# Substitutions in a nanobody modelled against a Planctomycetota Hpt domain

A tyrosine at the end of a helix is the bulkiest feature of the site examined on this target, an Hpt domain protein from Planctomycetota. Around it lie small glycine and serine residues, aliphatic side chains and several acidic groups. All structures and binding effects reported here were inferred by computation, not observed.

Target sequence: MNSAVAAKRVLVSQLLAEDADMRDIVEEFVAGLDARVAELRAAYDRLDWDNLAMFAHRLKGAGGSYGYPDIGRIGAALEADFRVRRGDNFGAAIAELDELVRAARAGLSVR

Starting nanobody (VHH): EVQLVESGGGVVQPGGSLRLSCVASRIGYDLGLVAWYRQTPGNQRDWLATISLEGRTWYADSVKGRFTVSRDNAKNTVYLQMNSLRPEDTALYYCRDFLHGYWGQGTLVTVSS

Modelled complex:
Amino acid sequence: MNSAVAAKRVLVSQLLAEDADMRDIVEEFVAGLDARVAELRAAYDRLDWDNLAMFAHRLKGAGGSYGYPDIGRIGAALEADFRVRRGDNFGAAIAELDELVRAARAGLSVR
Amino acid sequence: EVQLVESGGGVVQPGGSLRLSCVASRIGYDLGLVAWYRQTPGNQRDWLATISLEGRTWYADSVKGRFTVSRDNAKNTVYLQMNSLRPEDTALYYCRDFLHGYWGQGTLVTVSS
Repeated sequence: MNSAVAAKRVLVSQLLAEDADMRDIVEEFVAGLDARVAELRAAYDRLDWDNLAMFAHRLKGAGGSYGYPDIGRIGAALEADFRVRRGDNFGAAIAELDELVRAARAGLSVR
Repeated sequence: EVQLVESGGGVVQPGGSLRLSCVASRIGYDLGLVAWYRQTPGNQRDWLATISLEGRTWYADSVKGRFTVSRDNAKNTVYLQMNSLRPEDTALYYCRDFLHGYWGQGTLVTVSS
């Protein structure tokens, strides 16, 4: 991908756009995303399929609830793979998730 | 689409307590991020409290120390415990689930002598 064209994506929470009272809640969710990615990586290093499916399931629900449907979509795709003990797409999914985490942080600065 | 169902409202004296419940109308729908609001006639809904699936809570300043939001995931139910009720707490109370939730009909709380 040409980074000059795709650089600095901004992703604003749909929940925050709908309800400004939820800002602190959305900020806490975004601040915790690195830890969620780290737990996926650690479980994948151990090939812990049950925890991988559980963590992906939780990311699916949280992404949707906090207004980040693309994060939820990645969680759903990963959950489906992990339940059948497939991991072929893990590297690509984590790379996309890392990009979305950066974009979500950038979205918190938009007023 | 999933509607939420509030219950537990009623008439109570000032200083009294009530416990509200919030459940999903559809069997098999698991509640996620849930918030409580209240509304008086002619006014916007006021946010009161939110609880995450993991049990993390947030409160509006107006109800801190008096209201407690909680959940029982085995029963798929979210609660609002309201203590030290005041006449200004009289309102229609709503819960909302942010993944798929529609507002329900609400449950009426009346605080009067």

Numbering is sequential along each chain, with no antibody scheme applied. A script chose the substitutions and applied them to the current lead, initially the starting nanobody.

In the starting model, the binder's CDR1 and CDR2 lay against target Ile25, Glu28, Ser65 and Tyr66, and CDR3 reached Leu15, Glu18, Met22 and Gly64. Binder Glu54 paired with target Arg36. From the framework, Tyr37 hydrogen-bonded to target Asp19, and Trp47 rested on Asp21 and Met22.

(1) The first candidate carried Leu33Ser in CDR1, where leucine had packed against target Ser65 and Tyr66. The predicted effect was negative. Serine hydrogen-bonded to Tyr66, but the binder shifted, forming new contacts through Trp58 and Phe98 while losing those with target Glu18, Asp19 and Gly64. The leucine probably helped to seat the binder in a way that a small polar group could not.

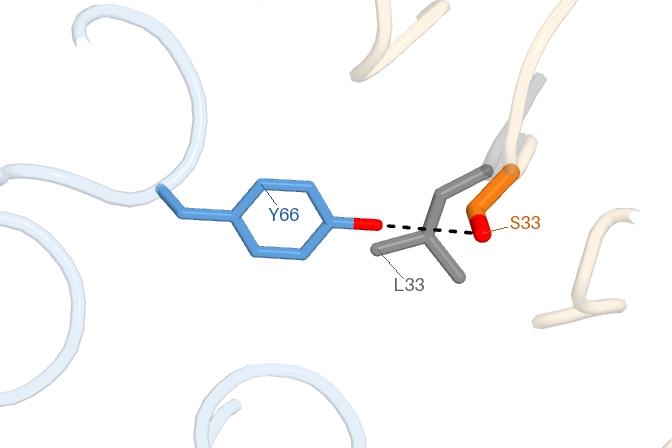
Leu33Ser beside target Tyr66, with the old binder laid onto the new pose; in close-ups the old side chain is gray, the new one orange and target residues blue. Throughout, dashed lines are the polar contacts of just the one model drawn; the text counts only contacts that most of the models share.

(2) Leu33Val, Thr50Asn and Arg96Thr replaced, respectively, residues that touched target Ser65 and Tyr66, rested on Ile25, and formed a salt bridge with Glu18. This candidate was far inferior by the score. It had no reliable pose, and lost packing could not be separated from lost charge pairing as the cause.

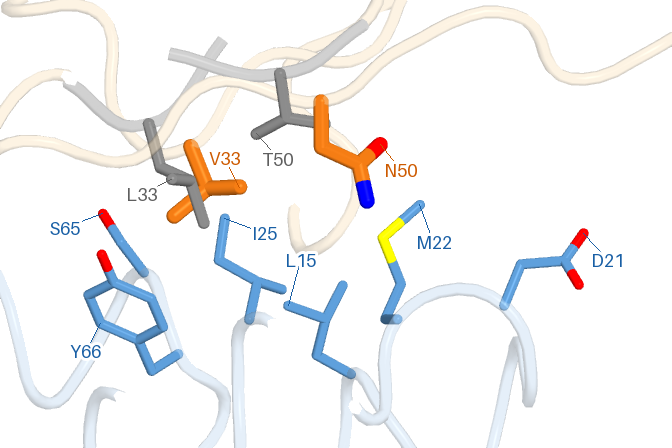
Leu33Val and Thr50Asn with target Leu15, Met22, Ile25, Ser65 and Tyr66.

(3) Ser52Gly, Arg56Pro and Arg96Gly came together. Ser52 had grazed target Tyr66, while the arginines had paired with Glu28 and Glu18, respectively. A strongly negative effect was predicted, and the binder could not be placed with confidence. Removing both positive charges from an acidic surface was a plausible cause, although glycine and proline could also have disturbed the loops.

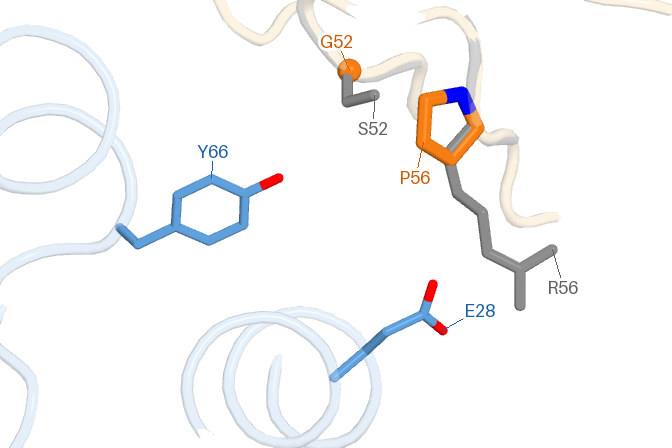
Arg56Pro and Ser52Gly with target Glu28 and Tyr66, the candidate laid onto the earlier pose.

(4) Ser52Asn altered the CDR2 serine at the edge of target Tyr66. The candidate was superior by the score and became the current lead. Asparagine formed a hydrogen bond with the tyrosine, presumably because its amide reached further than the serine hydroxyl.

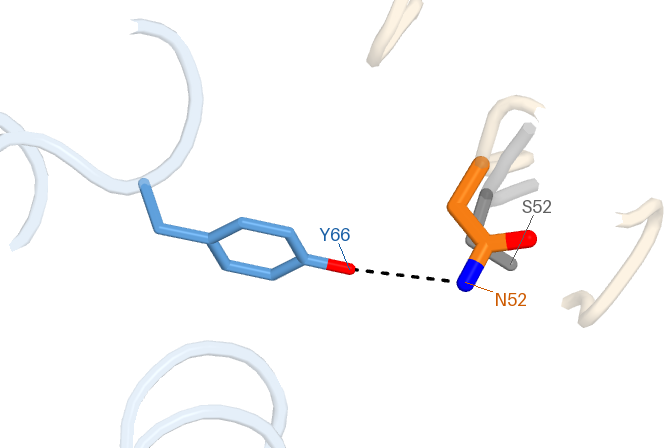
Ser52Asn beside target Tyr66.

(5) In CDR3, Phe98Asn replaced a ring lying against target Leu15, Met22 and Ser65. The predicted effect was negative. Asparagine kept only the Leu15 contact, although binder Leu99 now touched Ser65. In this loop sequence, the amide apparently offered nothing to offset the lost hydrophobic packing.

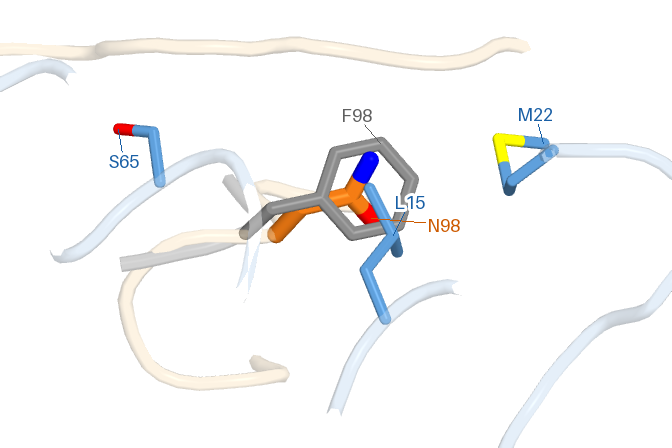
Phe98Asn with target Leu15, Met22 and Ser65.

(6) Leu33Gly, Asn52Ala and Leu99Val affected, in turn, the packing on target Ser65 and Tyr66, the hydrogen bond to Tyr66, and a contact with Gly64. By the score, the result was greatly inferior. No dependable pose emerged, possibly because three side chains facing one stretch of the target had shrunk at once.

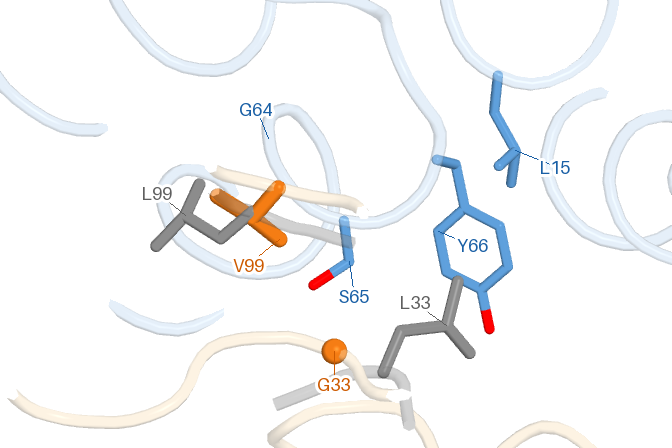
Leu99Val and Leu33Gly with target Leu15, Gly64, Ser65 and Tyr66.

(7) Leu99Gly removed the CDR3 side chain that rested on target Gly64. The predicted effect was roughly neutral, and the current lead was kept. Glycine only brushed Ser65, suggesting that the leucine's packing had contributed little.

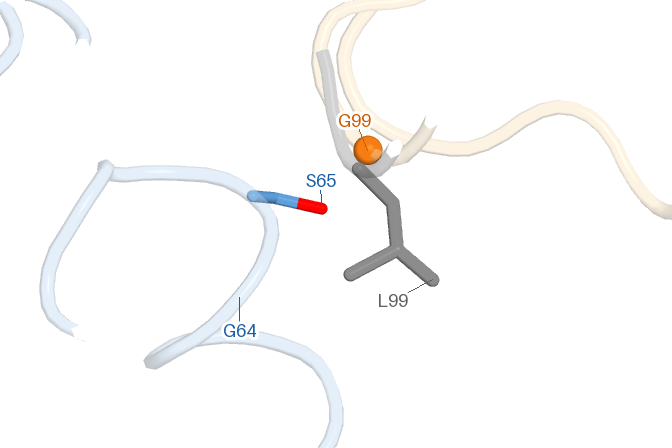
Leu99Gly with target Gly64 and Ser65.

(8) Leu33Phe, Asn52Gly and Arg56Lys changed the residue lying on target Ser65 and Tyr66, the hydrogen-bond partner of Tyr66, and the salt-bridge partner of Glu28. Their joint predicted effect was strongly negative, with no trustworthy placement of the binder. Lysine preserved the charge, but its shorter reach, the added ring or the missing amide could each have mattered.

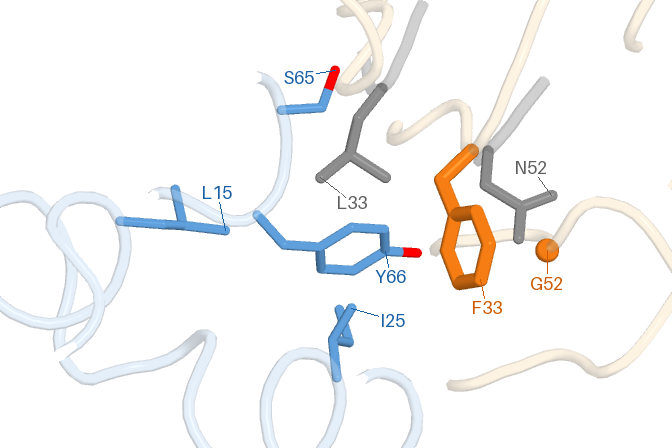
Leu33Phe and Asn52Gly with target Leu15, Ile25, Ser65 and Tyr66.

(9) Leu33Ile exchanged the leucine against target Ser65 and Tyr66 for its isomer. The candidate proved far inferior by the score. Isoleucine touched the same residues, and binder Arg56 gained packing on target Glu28, so the contacts did not explain the decline. Branching nearer the backbone may have fitted poorly.

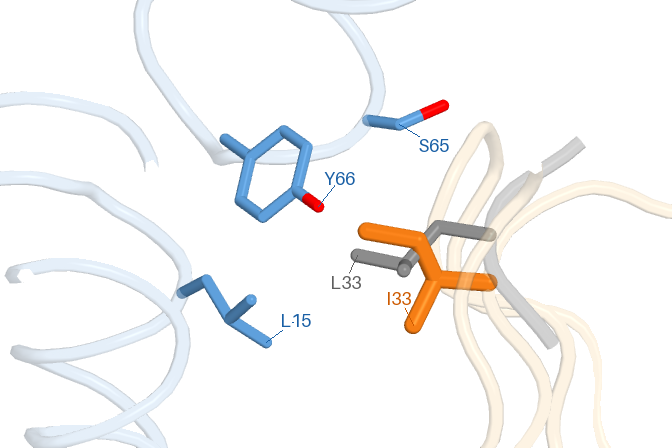
Leu33Ile with target Leu15, Ser65 and Tyr66.

(10) Leu53Val shortened a CDR2 residue that had no persistent contact with the target. The predicted effect was positive, and this candidate became the current lead. Valine made no lasting contact either, so any benefit was presumably indirect, perhaps through loop shape.

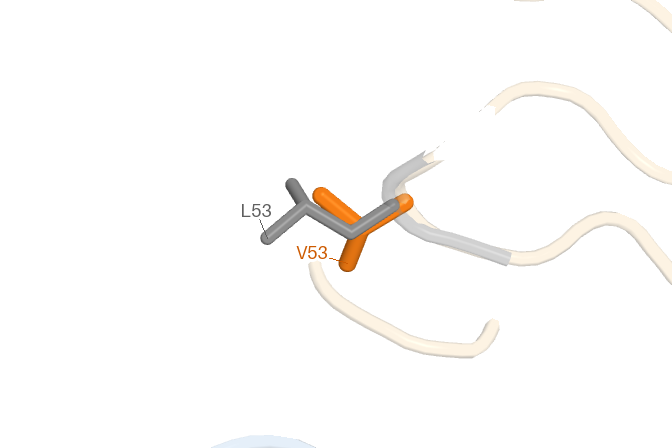
Leu53Val, with no target residue close enough to be drawn.

(11) Trp58Met replaced the CDR2 indole that spanned target Ile25 and Glu28. The score placed this candidate as markedly inferior. Methionine touched Asp24 and Ile25 but not Glu28. A narrow, flexible chain was probably a poor stand-in for a broad ring against the helix.

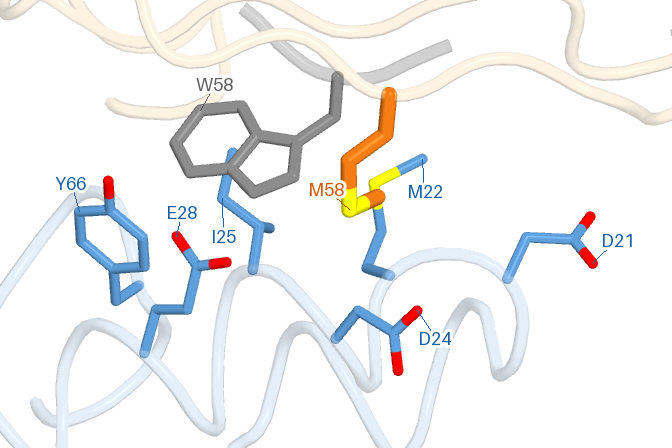
Trp58Met with target Asp24, Ile25, Glu28 and neighbouring residues.

(12) Asp30Glu lengthened a CDR1 residue that did not regularly meet the target. The score was essentially unchanged, and the substitution was not retained. Glutamate kept the same charge and likewise found no steady partner.

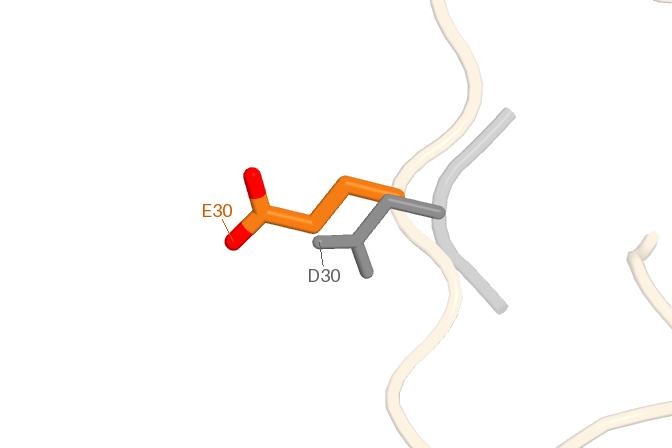
Asp30Glu, with no target residue near enough to be shown.

(13) Asn52Phe replaced the amide hydrogen-bonded to target Tyr66. A large negative effect was predicted, and no credible pose was obtained. Phenylalanine could not form that bond, but serine had been tolerated without it, so the ring's bulk was the likelier problem.

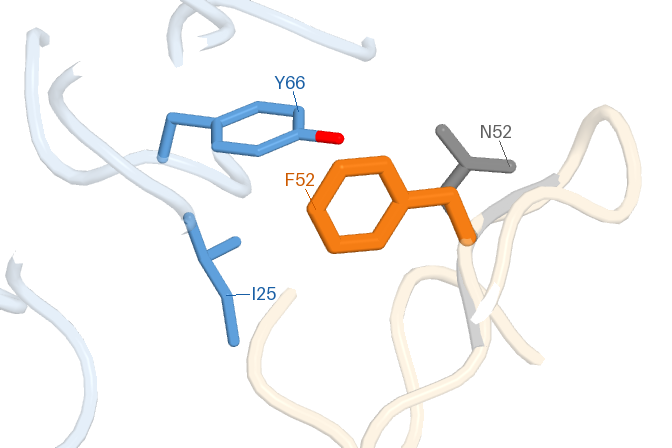
Asn52Phe with target Ile25 and Tyr66, the candidate laid onto the earlier pose.

(14) Trp58Arg put a positive charge in place of the ring on target Ile25 and Glu28. This candidate was far inferior by the score. Arginine packed against Asp24 and formed a salt bridge with it, but left both original partners, while binder Leu33 gained contact with Ile25. As with methionine, the new contacts seemed unable to replace the indole surface.

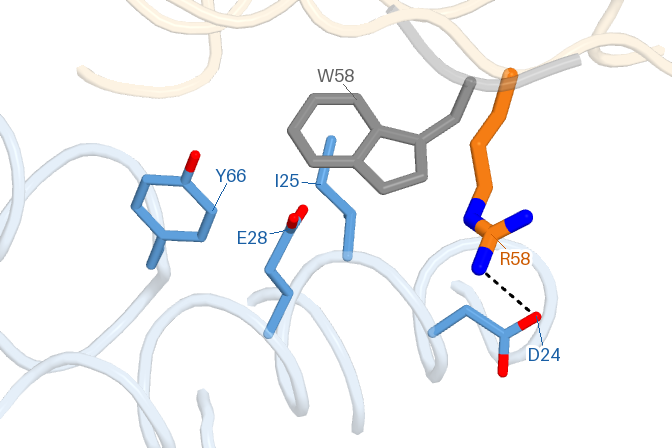
Trp58Arg with target Asp24, Ile25, Glu28 and Tyr66.

(15) Leu33Met introduced an unbranched side chain where leucine met target Ser65 and Tyr66. The predicted effect was strongly negative. Methionine kept both contacts and added Ile25, so lost contacts could not account for this. Together with the serine and isoleucine results, it suggested a preference for leucine's particular shape.

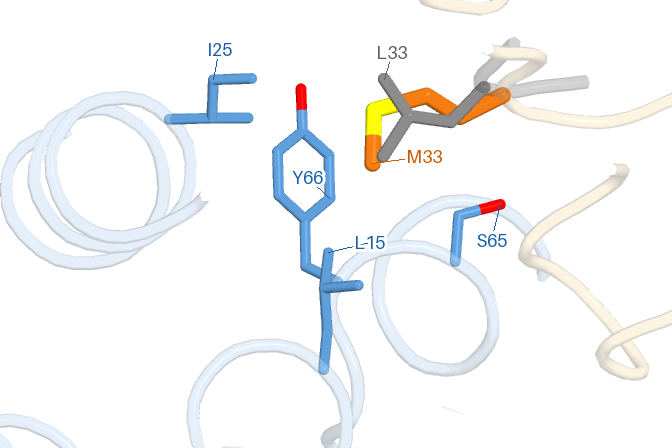
Leu33Met with target Leu15, Ile25, Ser65 and Tyr66.

(16) Phe98Asn, Leu99Lys and His100Tyr were combined in CDR3. Phe98 had rested on target Leu15 and Met22, Leu99 had touched Gly64, and His100 had no stable contact. The candidate was superior by the score and became the current lead.

Asn98 packed on target Leu15 and Ser65 and hydrogen-bonded to the Gly64 backbone, while Lys99 lay against Gly64 and hydrogen-bonded to Ser65. Tyr100 found no steady partner. Binder Asp97 also bonded to Ser65 and Leu33 reached Ile25, but the Asn52 bond to Tyr66 and the Trp58 contact with Glu28 were lost. The new polar network probably suited the accessible backbone and hydroxyl of this small-residue patch. Since Phe98Asn alone had been unfavourable, the gain appeared to depend on context and could not be assigned to one substitution.

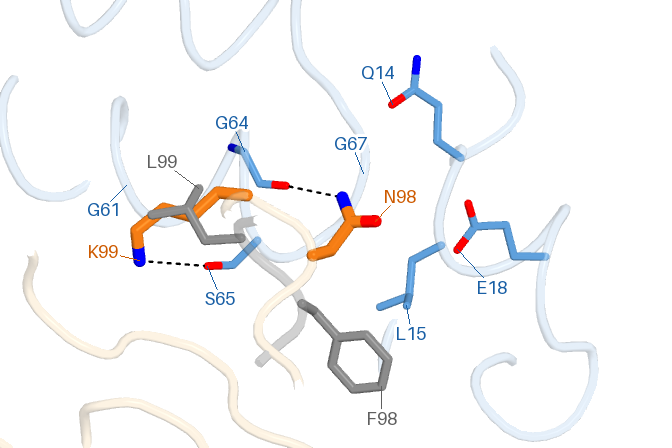
Phe98Asn and Leu99Lys with target Leu15, Gly64, Ser65 and surrounding residues.

(17) Asn52Ser, Val53Leu and Asn98Phe restored three starting residues. Asn52 had only grazed target Tyr66, Val53 had no regular contact, and Asn98 had touched Leu15 and Ser65 and bonded to Gly64. The predicted effect was strongly negative. Positions 52 and 53 kept their contact patterns, and Phe98 packed on Leu15, Met22 and Ser65 without the backbone bond. Also lost were the Asp97 bond to Ser65, Lys99 packing on Gly64 and Leu33 packing on Ile25. Disruption of the CDR3 network was a likely contributor, though the reversions were not separated.

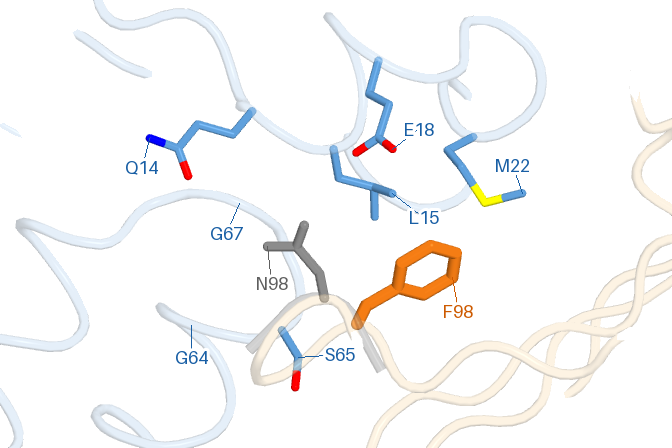
Asn98Phe with target Leu15, Met22, Gly64, Ser65 and surrounding residues.

The best design overall was candidate 16, carrying Ser52Asn, Leu53Val, Phe98Asn, Leu99Lys and His100Tyr. It was far superior to the start by the score, and its interface was predicted with confidence.

Final nanobody: EVQLVESGGGVVQPGGSLRLSCVASRIGYDLGLVAWYRQTPGNQRDWLATINVEGRTWYADSVKGRFTVSRDNAKNTVYLQMNSLRPEDTALYYCRDNKYGYWGQGTLVTVSS

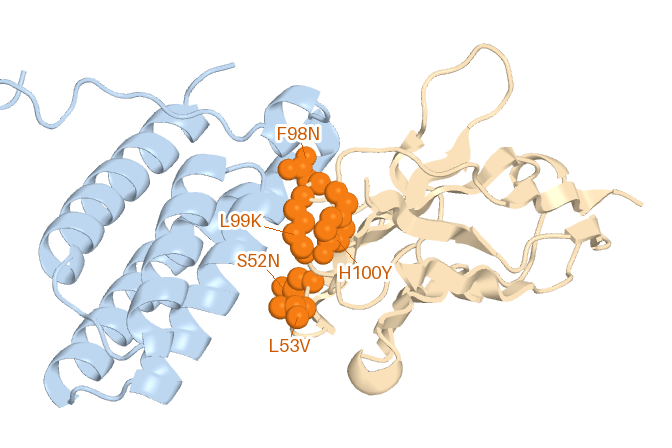
The final complex, with the target pale blue, the binder pale orange and side chains that differ from the start as orange spheres.

The predictions favoured a closely fitted hydrophobic centre, with binder Leu33 against target Ile25, Ser65 and Tyr66, and the broad ring of Trp58 on Ile25. Thr50 also rested on Ile25, and Trp47 covered Asp21 and Met22. The target's acidic groups were met by Arg56 at Glu28, Arg96 at Glu18 and Tyr37 at Asp19, although none of these was varied alone. At target Gly64 and Ser65, the models favoured hydrogen-bonding side chains acting together, namely Asp97, Asn98 and Lys99, in a loop that also carried Tyr100. Asparagine was preferred at binder position 52, although its bond to Tyr66 did not persist, and valine at 53, for reasons the contacts left unexplained.

The predictions argued against replacing Leu33, even with similar hydrophobic residues, and against a flexible chain at 58, a bulky ring at 52 or asparagine at 98 without the accompanying CDR3 changes. Every combination that removed Arg56 or Arg96 also fared poorly in the models.